Side-chain swaps in a minibinder against a YjgF-like protein

Target, a YjgF-like protein: MSSKIVVYTRKAPAPLPVYSQAITANGVVYCSGSIALDPQTDNLIPGDIKAHAKQCIENLSAVLEGAGSSLEKVVKVNVYLSDMADFEDMNEVYSTYWGSKKPCRTCVAVKTLPLNTDIEIDCIAVL

Starting binder, 63 residues: VTKEEIQFVKSLKEAHDDIHEAFVKGDGFEDEEAVRGLEAALTEIRRIHQGAYKRLMKKKAAE

Computed backbone of the complex, before any changes:
């Protein structure tokens, strides 16, 4: 029996054929990185880092729900910024999604992100 | 831009998503020819949808 399940939902941006939105294995959900795409168009939404952070987390929430999990079950988050100057504005939005039993987190700045955008977020959750 | 033009672009996204759903359902089955065909179809429908969307948005911005 395979313990690896592909997660797919139309409520999140479509992945490319070379990867999955998420994989579930051994009671754990592993989500691909999300940039601020509109699930209905697969194109970046307009706006600033706060709008983009919100959309990234909402996209992850949709993927997690499609896996049978939720944001409340997230245990690890990775945040990738194009510029660490956005850290406090990103945190302002981020903090509205986790209040108690907050997931552990890594946040780093990277040279470039897909579509030359300003933020990408991935996460790991339990089922 | 017209309502018909918007609806056409939306129908391309719907077609893309239908093909993607079939691809996911077929992944891991022994019919590798069907799965590879669906992957190729996904690549092409994604290109068609993205192109049409971007042209529509450019036309809208020029209005």
């Amino acid at each position: 029996m395979s313990s690896k399940i592909v997660v797919y939902t139309r409520k999140a941006p479509a992945p490319l054929p070379v990867y999955s939105q998420a994989i579930t294995a051994n009671g754990v959900v592993y989500c691909s990185g999300s940039i601020a795409l509109d699930p209905q168009t697969d194109n970046l939404i307009p706006g600033d880092i706060k709008a983009h952070a919100k959309q990234c987390i909402e996209n992850l929430s949709a993927v997690l729900e499609g896996a049978g999990s939720s944001l409340e079950k997230v245990v690890k988050v990775n945040v990738y910024l194009s510029d660490m100057a956005d850290f406090e504005d990103m945190n302002e939005v981020y903090s509205t999604y986790w209040g108690s039993k907050k997931p552990c987190r890594t946040c780093v700045a990277v040279k470039t992100l897909p579509l030359n955008t300003d933020i990408e977020i991935d996460c790991i959750a339990v089922l | 831009v017209t309502k018909e033009e918007i609806q056409f672009v939306k129908s391309l996204k719907e077609a893309h998503d239908d093909i993607h759903e079939a691809f996911v359902k077929g992944d891991g089955f022994e019919d590798e020819e069907a799965v590879r065909g669906l992957e190729a179809a996904l690549t092409e429908i994604r290109r068609i949808h993205q192109g049409a969307y971007k042209r529509l948005m450019k036309k809208k911005a020029a209005e």

The site lies on target loops. Binder helix 1 meets target Tyr8, Arg10 and Pro15, helix 2 meets target Leu16 and Pro17, and both reach the target loop from Pro39 to Asn43. All structures and binding changes here are computed predictions, not experimental observations. Each mutant carries one swap and is compared with the template, the best design so far.

1. Does histidine 49 to tyrosine, in binder helix 2, strengthen the predicted hold on the target? Result: No, predicted binding weakens. His49 rests against target Thr41, whereas the mutant cannot be placed reliably. The larger ring may not fit beside this loop.

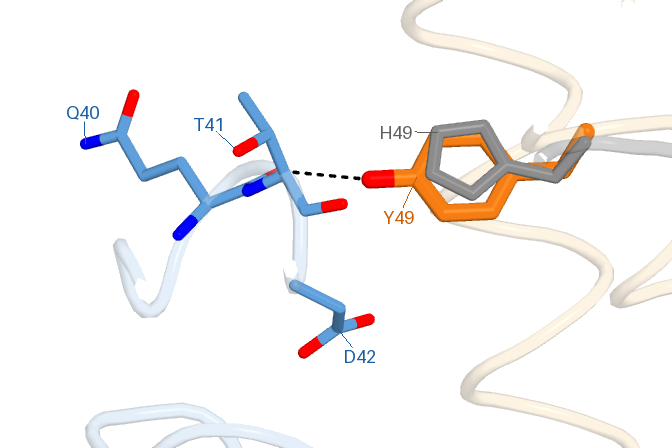
Histidine 49 to tyrosine, with the old side chain gray, the new one orange, and target Gln40, Thr41 and Asp42 blue. These views use one predicted model apiece and draw its polar contacts as dashes; the text follows the consensus of the predictions, so the two can differ.

2. Does aspartate 17 to tyrosine, in binder helix 1, hurt modelled binding? Result: Yes, binding is predicted to suffer. Asp17 lies against target Arg10. The mutant's position is uncertain, so crowding by the ring is only a possible cause.

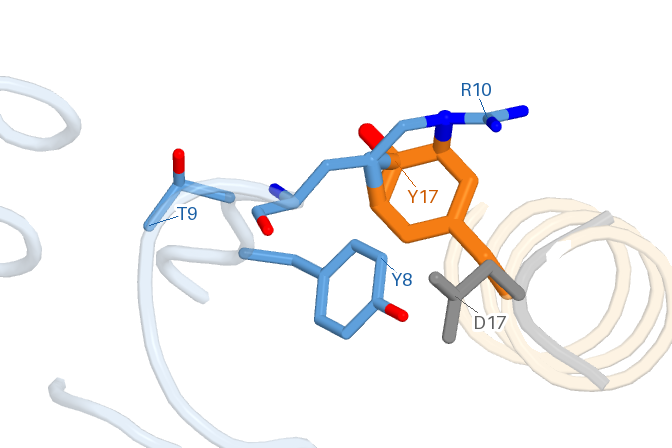
Aspartate 17 to tyrosine, with target Tyr8, Thr9 and Arg10.

3. Does glycine 28 to asparagine, in binder helix 1, enhance computed affinity over the template? Result: Yes, computed affinity is enhanced. Gly28 has no lasting contact, while Asn28 touches target Val6 and hydrogen-bonds to its backbone. The amide probably anchors the binder to this strand, and binder Glu21 also gains contact with target Tyr8. This mutant becomes the template.

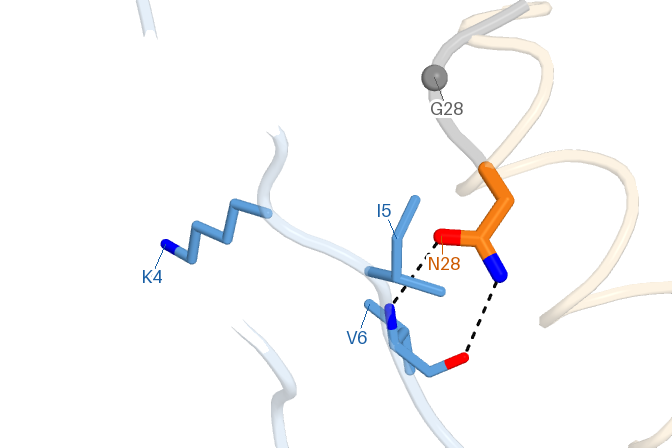
Glycine 28 to asparagine, with the old binder overlaid on the new pose beside target Lys4, Ile5 and Val6.

4. What happens with tyrosine 53 to threonine, in binder helix 2? Result: Predicted binding decreases sharply. Tyr53 lies across target Thr41 and Asn43, and the mutant has no dependable bound arrangement. Threonine is probably too short to cover that surface.

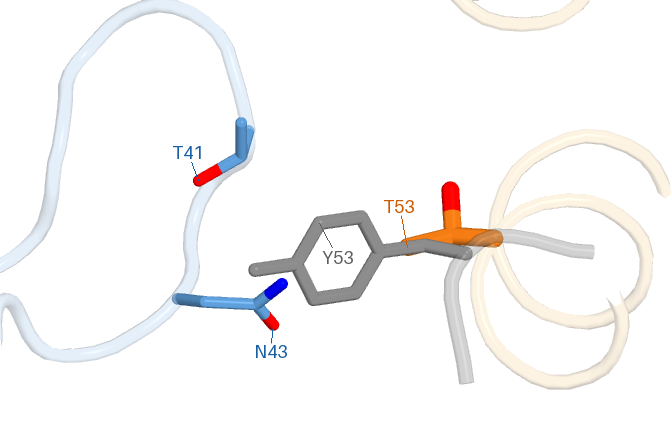
Tyrosine 53 to threonine, with target Thr41 and Asn43.

5. Does aspartate 18 to phenylalanine, in binder helix 1, tighten the modelled grip? Result: No, modelled binding gets much weaker. Asp18 forms a salt bridge with target Arg10. Phe18 still touches the arginine, but a neutral ring apparently cannot replace the charge pairing.

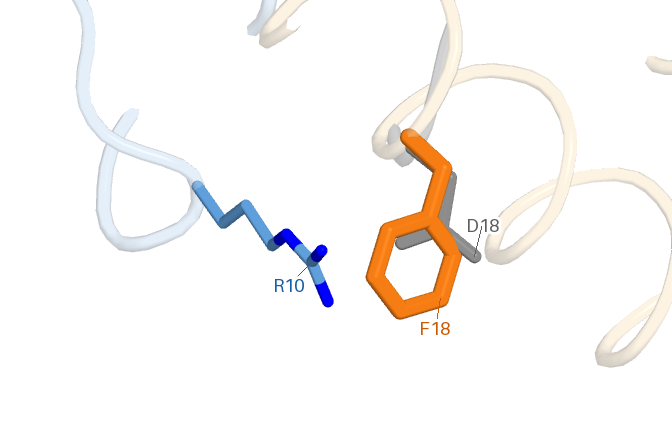
Aspartate 18 to phenylalanine, with target Arg10.

6. Does lysine 54 to asparagine, in binder helix 2, harm predicted binding? Result: No, the prediction is essentially neutral. Both side chains only graze target Asn43, suggesting a peripheral position. Binder Gln50 loses its hydrogen bond to the target Thr41 backbone at no evident cost. The template keeps Lys54.

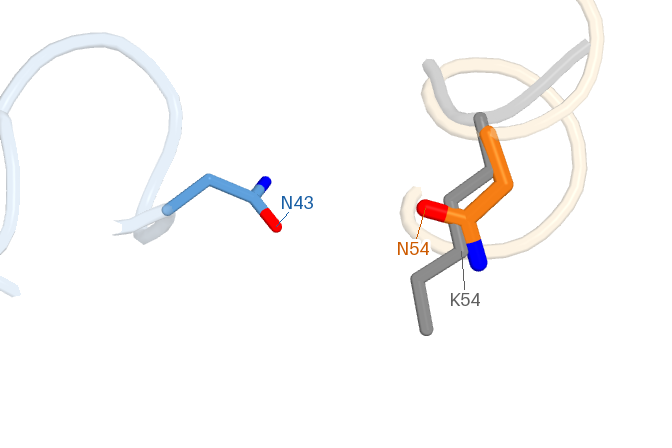
Lysine 54 to asparagine, with target Asn43.

7. Does glycine 26 to alanine, in binder helix 1, raise expected affinity? Result: No, expected affinity is comparable. Neither residue keeps in contact with the target, so the added methyl group presumably has nothing to engage. The template keeps Gly26.

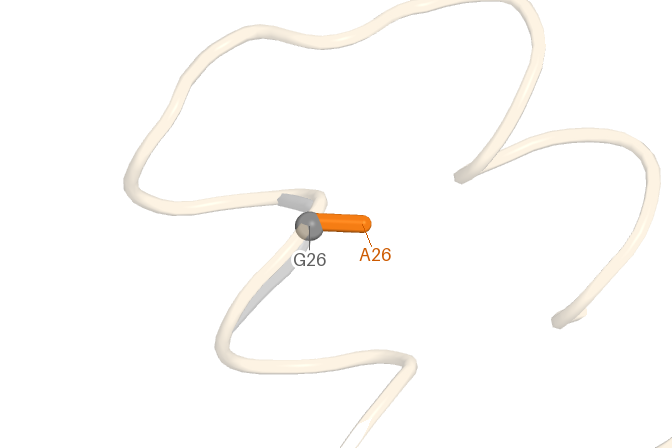
Glycine 26 to alanine, with no target residue near enough to draw.

8. What follows from lysine 13 to threonine, in binder helix 1? Result: Computed binding falls steeply. Lys13 hydrogen-bonds to the backbone of target Pro39, lies along target Gln40 and forms a salt bridge with target Asp42. The mutant's placement is unreliable, plausibly because threonine lacks both the reach and the charge for those contacts.

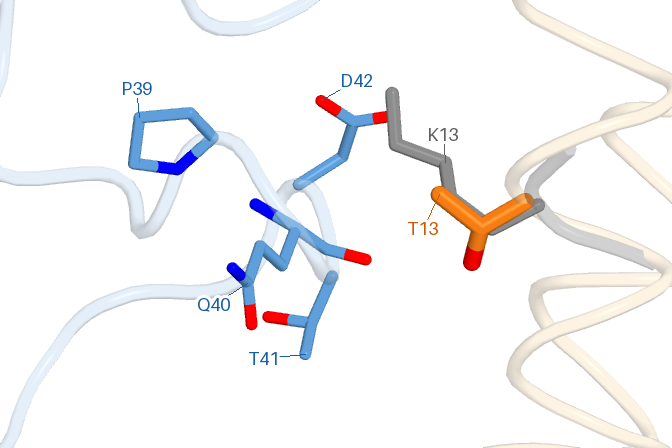
Lysine 13 to threonine, with the mutant overlaid on the earlier pose beside target Pro39, Gln40, Thr41 and Asp42.

9. Does glutamine 50 to asparagine, in binder helix 2, strengthen predicted binding? Result: No, it is predicted to weaken. Gln50 hydrogen-bonds to target Asn43 and the target Thr41 backbone, while Asn50 makes no persistent contact. The same amide, on a chain one carbon shorter, seems unable to reach.

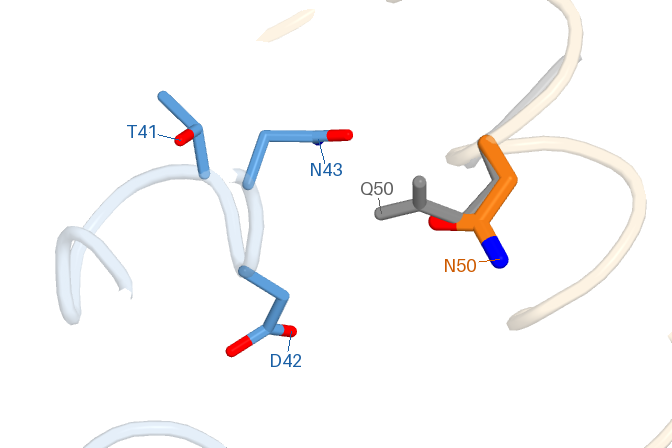
Glutamine 50 to asparagine, with target Thr41, Asp42 and Asn43.

10. Does aspartate 27 to glutamine, in binder helix 1, hurt computed binding? Result: No, it is predicted to help. Asp27 only brushes target Val6, whereas Gln27 settles against it. A longer, uncharged side chain likely suits this nonpolar neighbour better. The swap joins Asn28 in the template.

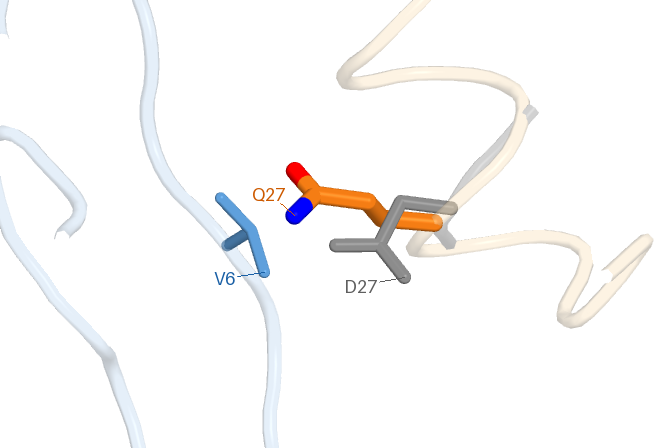
Aspartate 27 to glutamine, with target Val6.

11. Does aspartate 17 to methionine, in binder helix 1, enhance modelled affinity? Result: No, modelled affinity is similar. Met17 keeps the contact with target Arg10, and binder Glu14 gains a salt bridge to that arginine, perhaps making up for the removed charge. The template keeps Asp17.

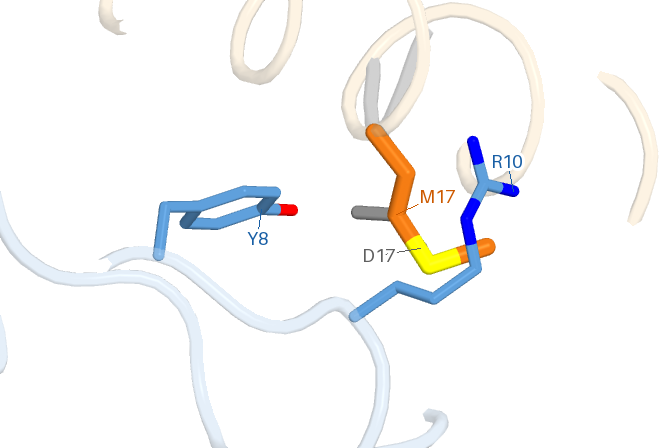
Aspartate 17 to methionine, with target Tyr8 and Arg10.

12. What happens with aspartate 17 to alanine at the same binder position? Result: Predicted binding stays put. Ala17 still touches target Arg10, and the bridge from binder Glu14 appears again, while binder Lys13 loses its hydrogen bond to target Pro39. Position 17 seems not to need a charge, and the template is unchanged.

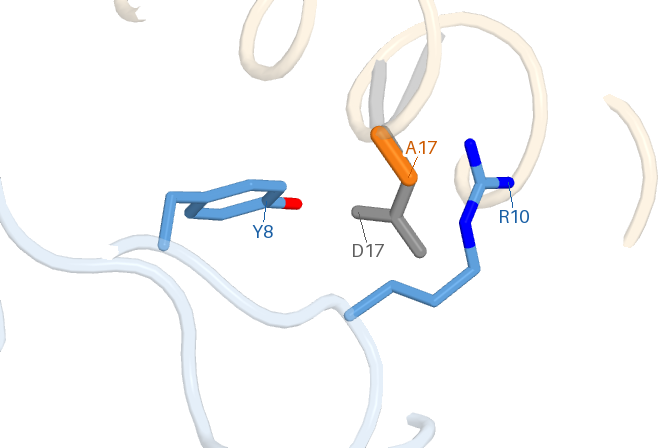
Aspartate 17 to alanine, with target Tyr8 and Arg10.

13. Does aspartate 17 to tyrosine strengthen the predicted hold now that the binder carries Gln27 and Asn28? Result: No, predicted binding weakens again. Tyr17 touches target Arg10, binder Glu14 gains its bridge, and binder Lys13 loses its hydrogen bond. Alanine produces the same changes without penalty, so these contacts do not explain the decline. The ring's rigid bulk may be responsible.

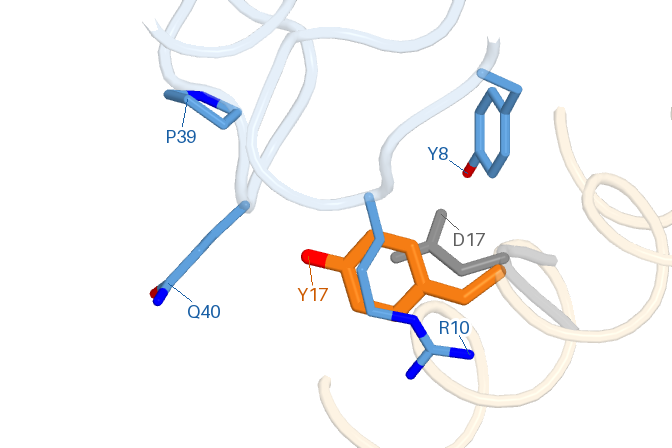
Aspartate 17 to tyrosine, with target Tyr8, Arg10, Pro39 and Gln40.

14. Does valine 24 to leucine, in binder helix 1, harm modelled binding? Result: Yes, modelled binding suffers badly. Val24 nestles against target Val6 and Tyr8, but Leu24 keeps only Tyr8. Binder Gln27 and Asn28 also lose their Val6 contacts, including the backbone hydrogen bond. The longer side chain may push the helix off the strand.

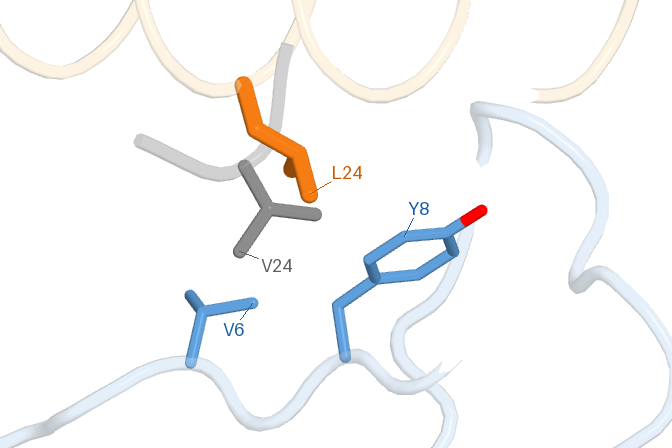
Valine 24 to leucine, with target Val6 and Tyr8.

15. Does leucine 42 to aspartate, in binder helix 2, enhance computed affinity? Result: Yes, computed affinity rises. The template's Leu42 only skims target Pro17, while binder Asp42 sits against it. The shorter side chain may allow a closer fit, although this contact gives no reason to prefer an acid. This mutant becomes the template.

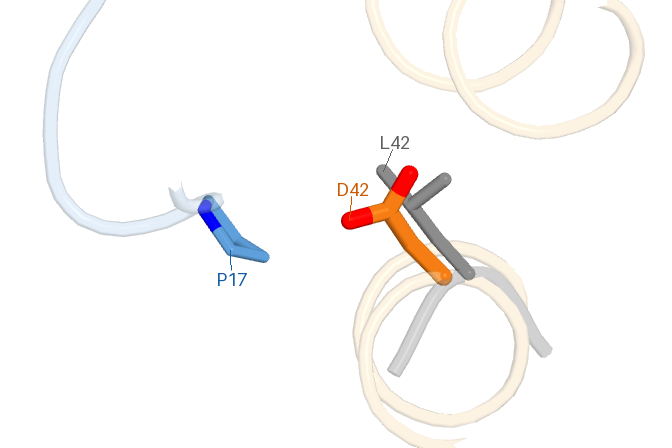
Leucine 42 to aspartate, with target Pro17.

16. What does tyrosine 53 to glutamate do in binder helix 2? Result: Predicted binding decreases. Glu53 still touches target Thr41 and trades the ring's packing against target Asn43 for a hydrogen bond. However, binder Gln50 loses its hydrogen bonds to both residues. The ring may both cover the loop and help position Gln50.

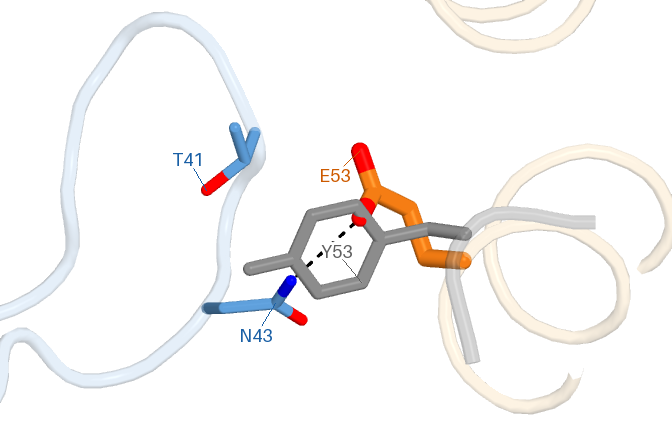
Tyrosine 53 to glutamate, with target Thr41 and Asn43.

17. Does glutamine 50 to glutamate, in binder helix 2, tighten the modelled grip? Result: No, modelled binding gets weaker. The hydrogen bonds to target Thr41 and Asn43 vanish, and nothing stable replaces them. Glutamate has glutamine's length but lacks its hydrogen-bond donor, and target Asp42 may also repel it.

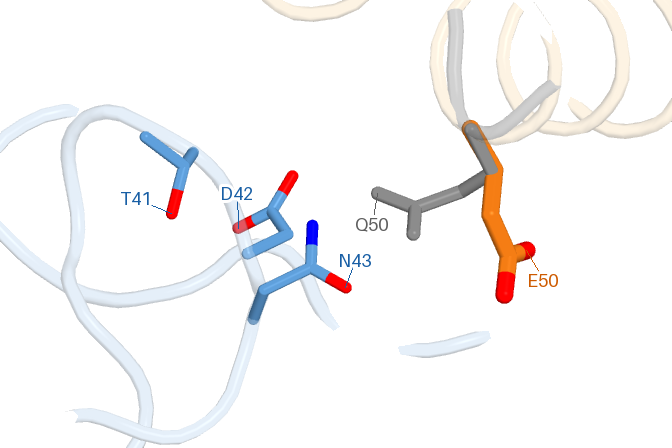
Glutamine 50 to glutamate, with target Thr41, Asp42 and Asn43.

18. Does aspartate 42 to lysine, in binder helix 2, hurt predicted binding? Result: Yes, the predicted loss is large. Lys42 still meets target Pro17, but binder Phe23 loses contact with that proline. A new hydrogen bond from binder Asp17 to target Tyr8 and a contact between binder Asn28 and target Ile5 do not compensate. Lysine's length or positive charge may disturb the fit around Pro17.

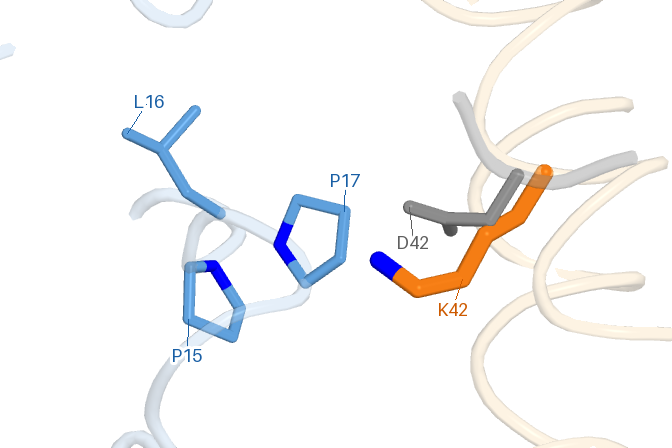
Aspartate 42 to lysine, with target Pro15, Leu16 and Pro17.

The best design is mutant 15, which combines glycine 28 to asparagine, aspartate 27 to glutamine and leucine 42 to aspartate. It is predicted to bind far better than the starting binder.

Final binder: VTKEEIQFVKSLKEAHDDIHEAFVKGQNFEDEEAVRGLEAADTEIRRIHQGAYKRLMKKKAAE

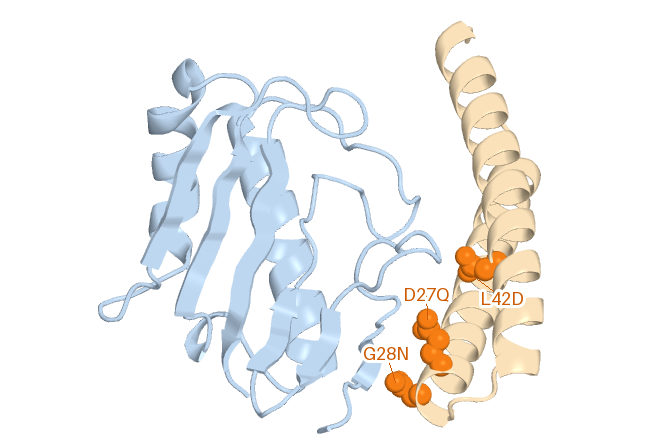
The whole final complex, with the target pale blue, the binder pale orange and side chains that differ from the start as orange spheres.

For this target, the predictions favor matched charges on binder helix 1: a long, positive Lys13 for target Asp42 and its loop, and an acidic Asp18 for target Arg10. Binder Glu21 also pairs with that arginine, though no swap tests it. Around target Val6, they favor a binder with a compact Val24, a neutral Gln27 long enough to make contact, and an Asn28 that bonds to the backbone.

On binder helix 2, the predictions favor a short aspartate at position 42 beside target Pro17, with the full-length amide of Gln50 and the aromatic ring of Tyr53 against target Thr41 and Asn43. Binder positions 26 and 54 tolerate the swaps tried, and position 17 accepts alanine or methionine. The predictions argue against tyrosine at binder positions 17 or 49, leucine at 24 and lysine at 42, and against giving up the charges at 13 and 18, the glutamine at 50 or the ring at 53.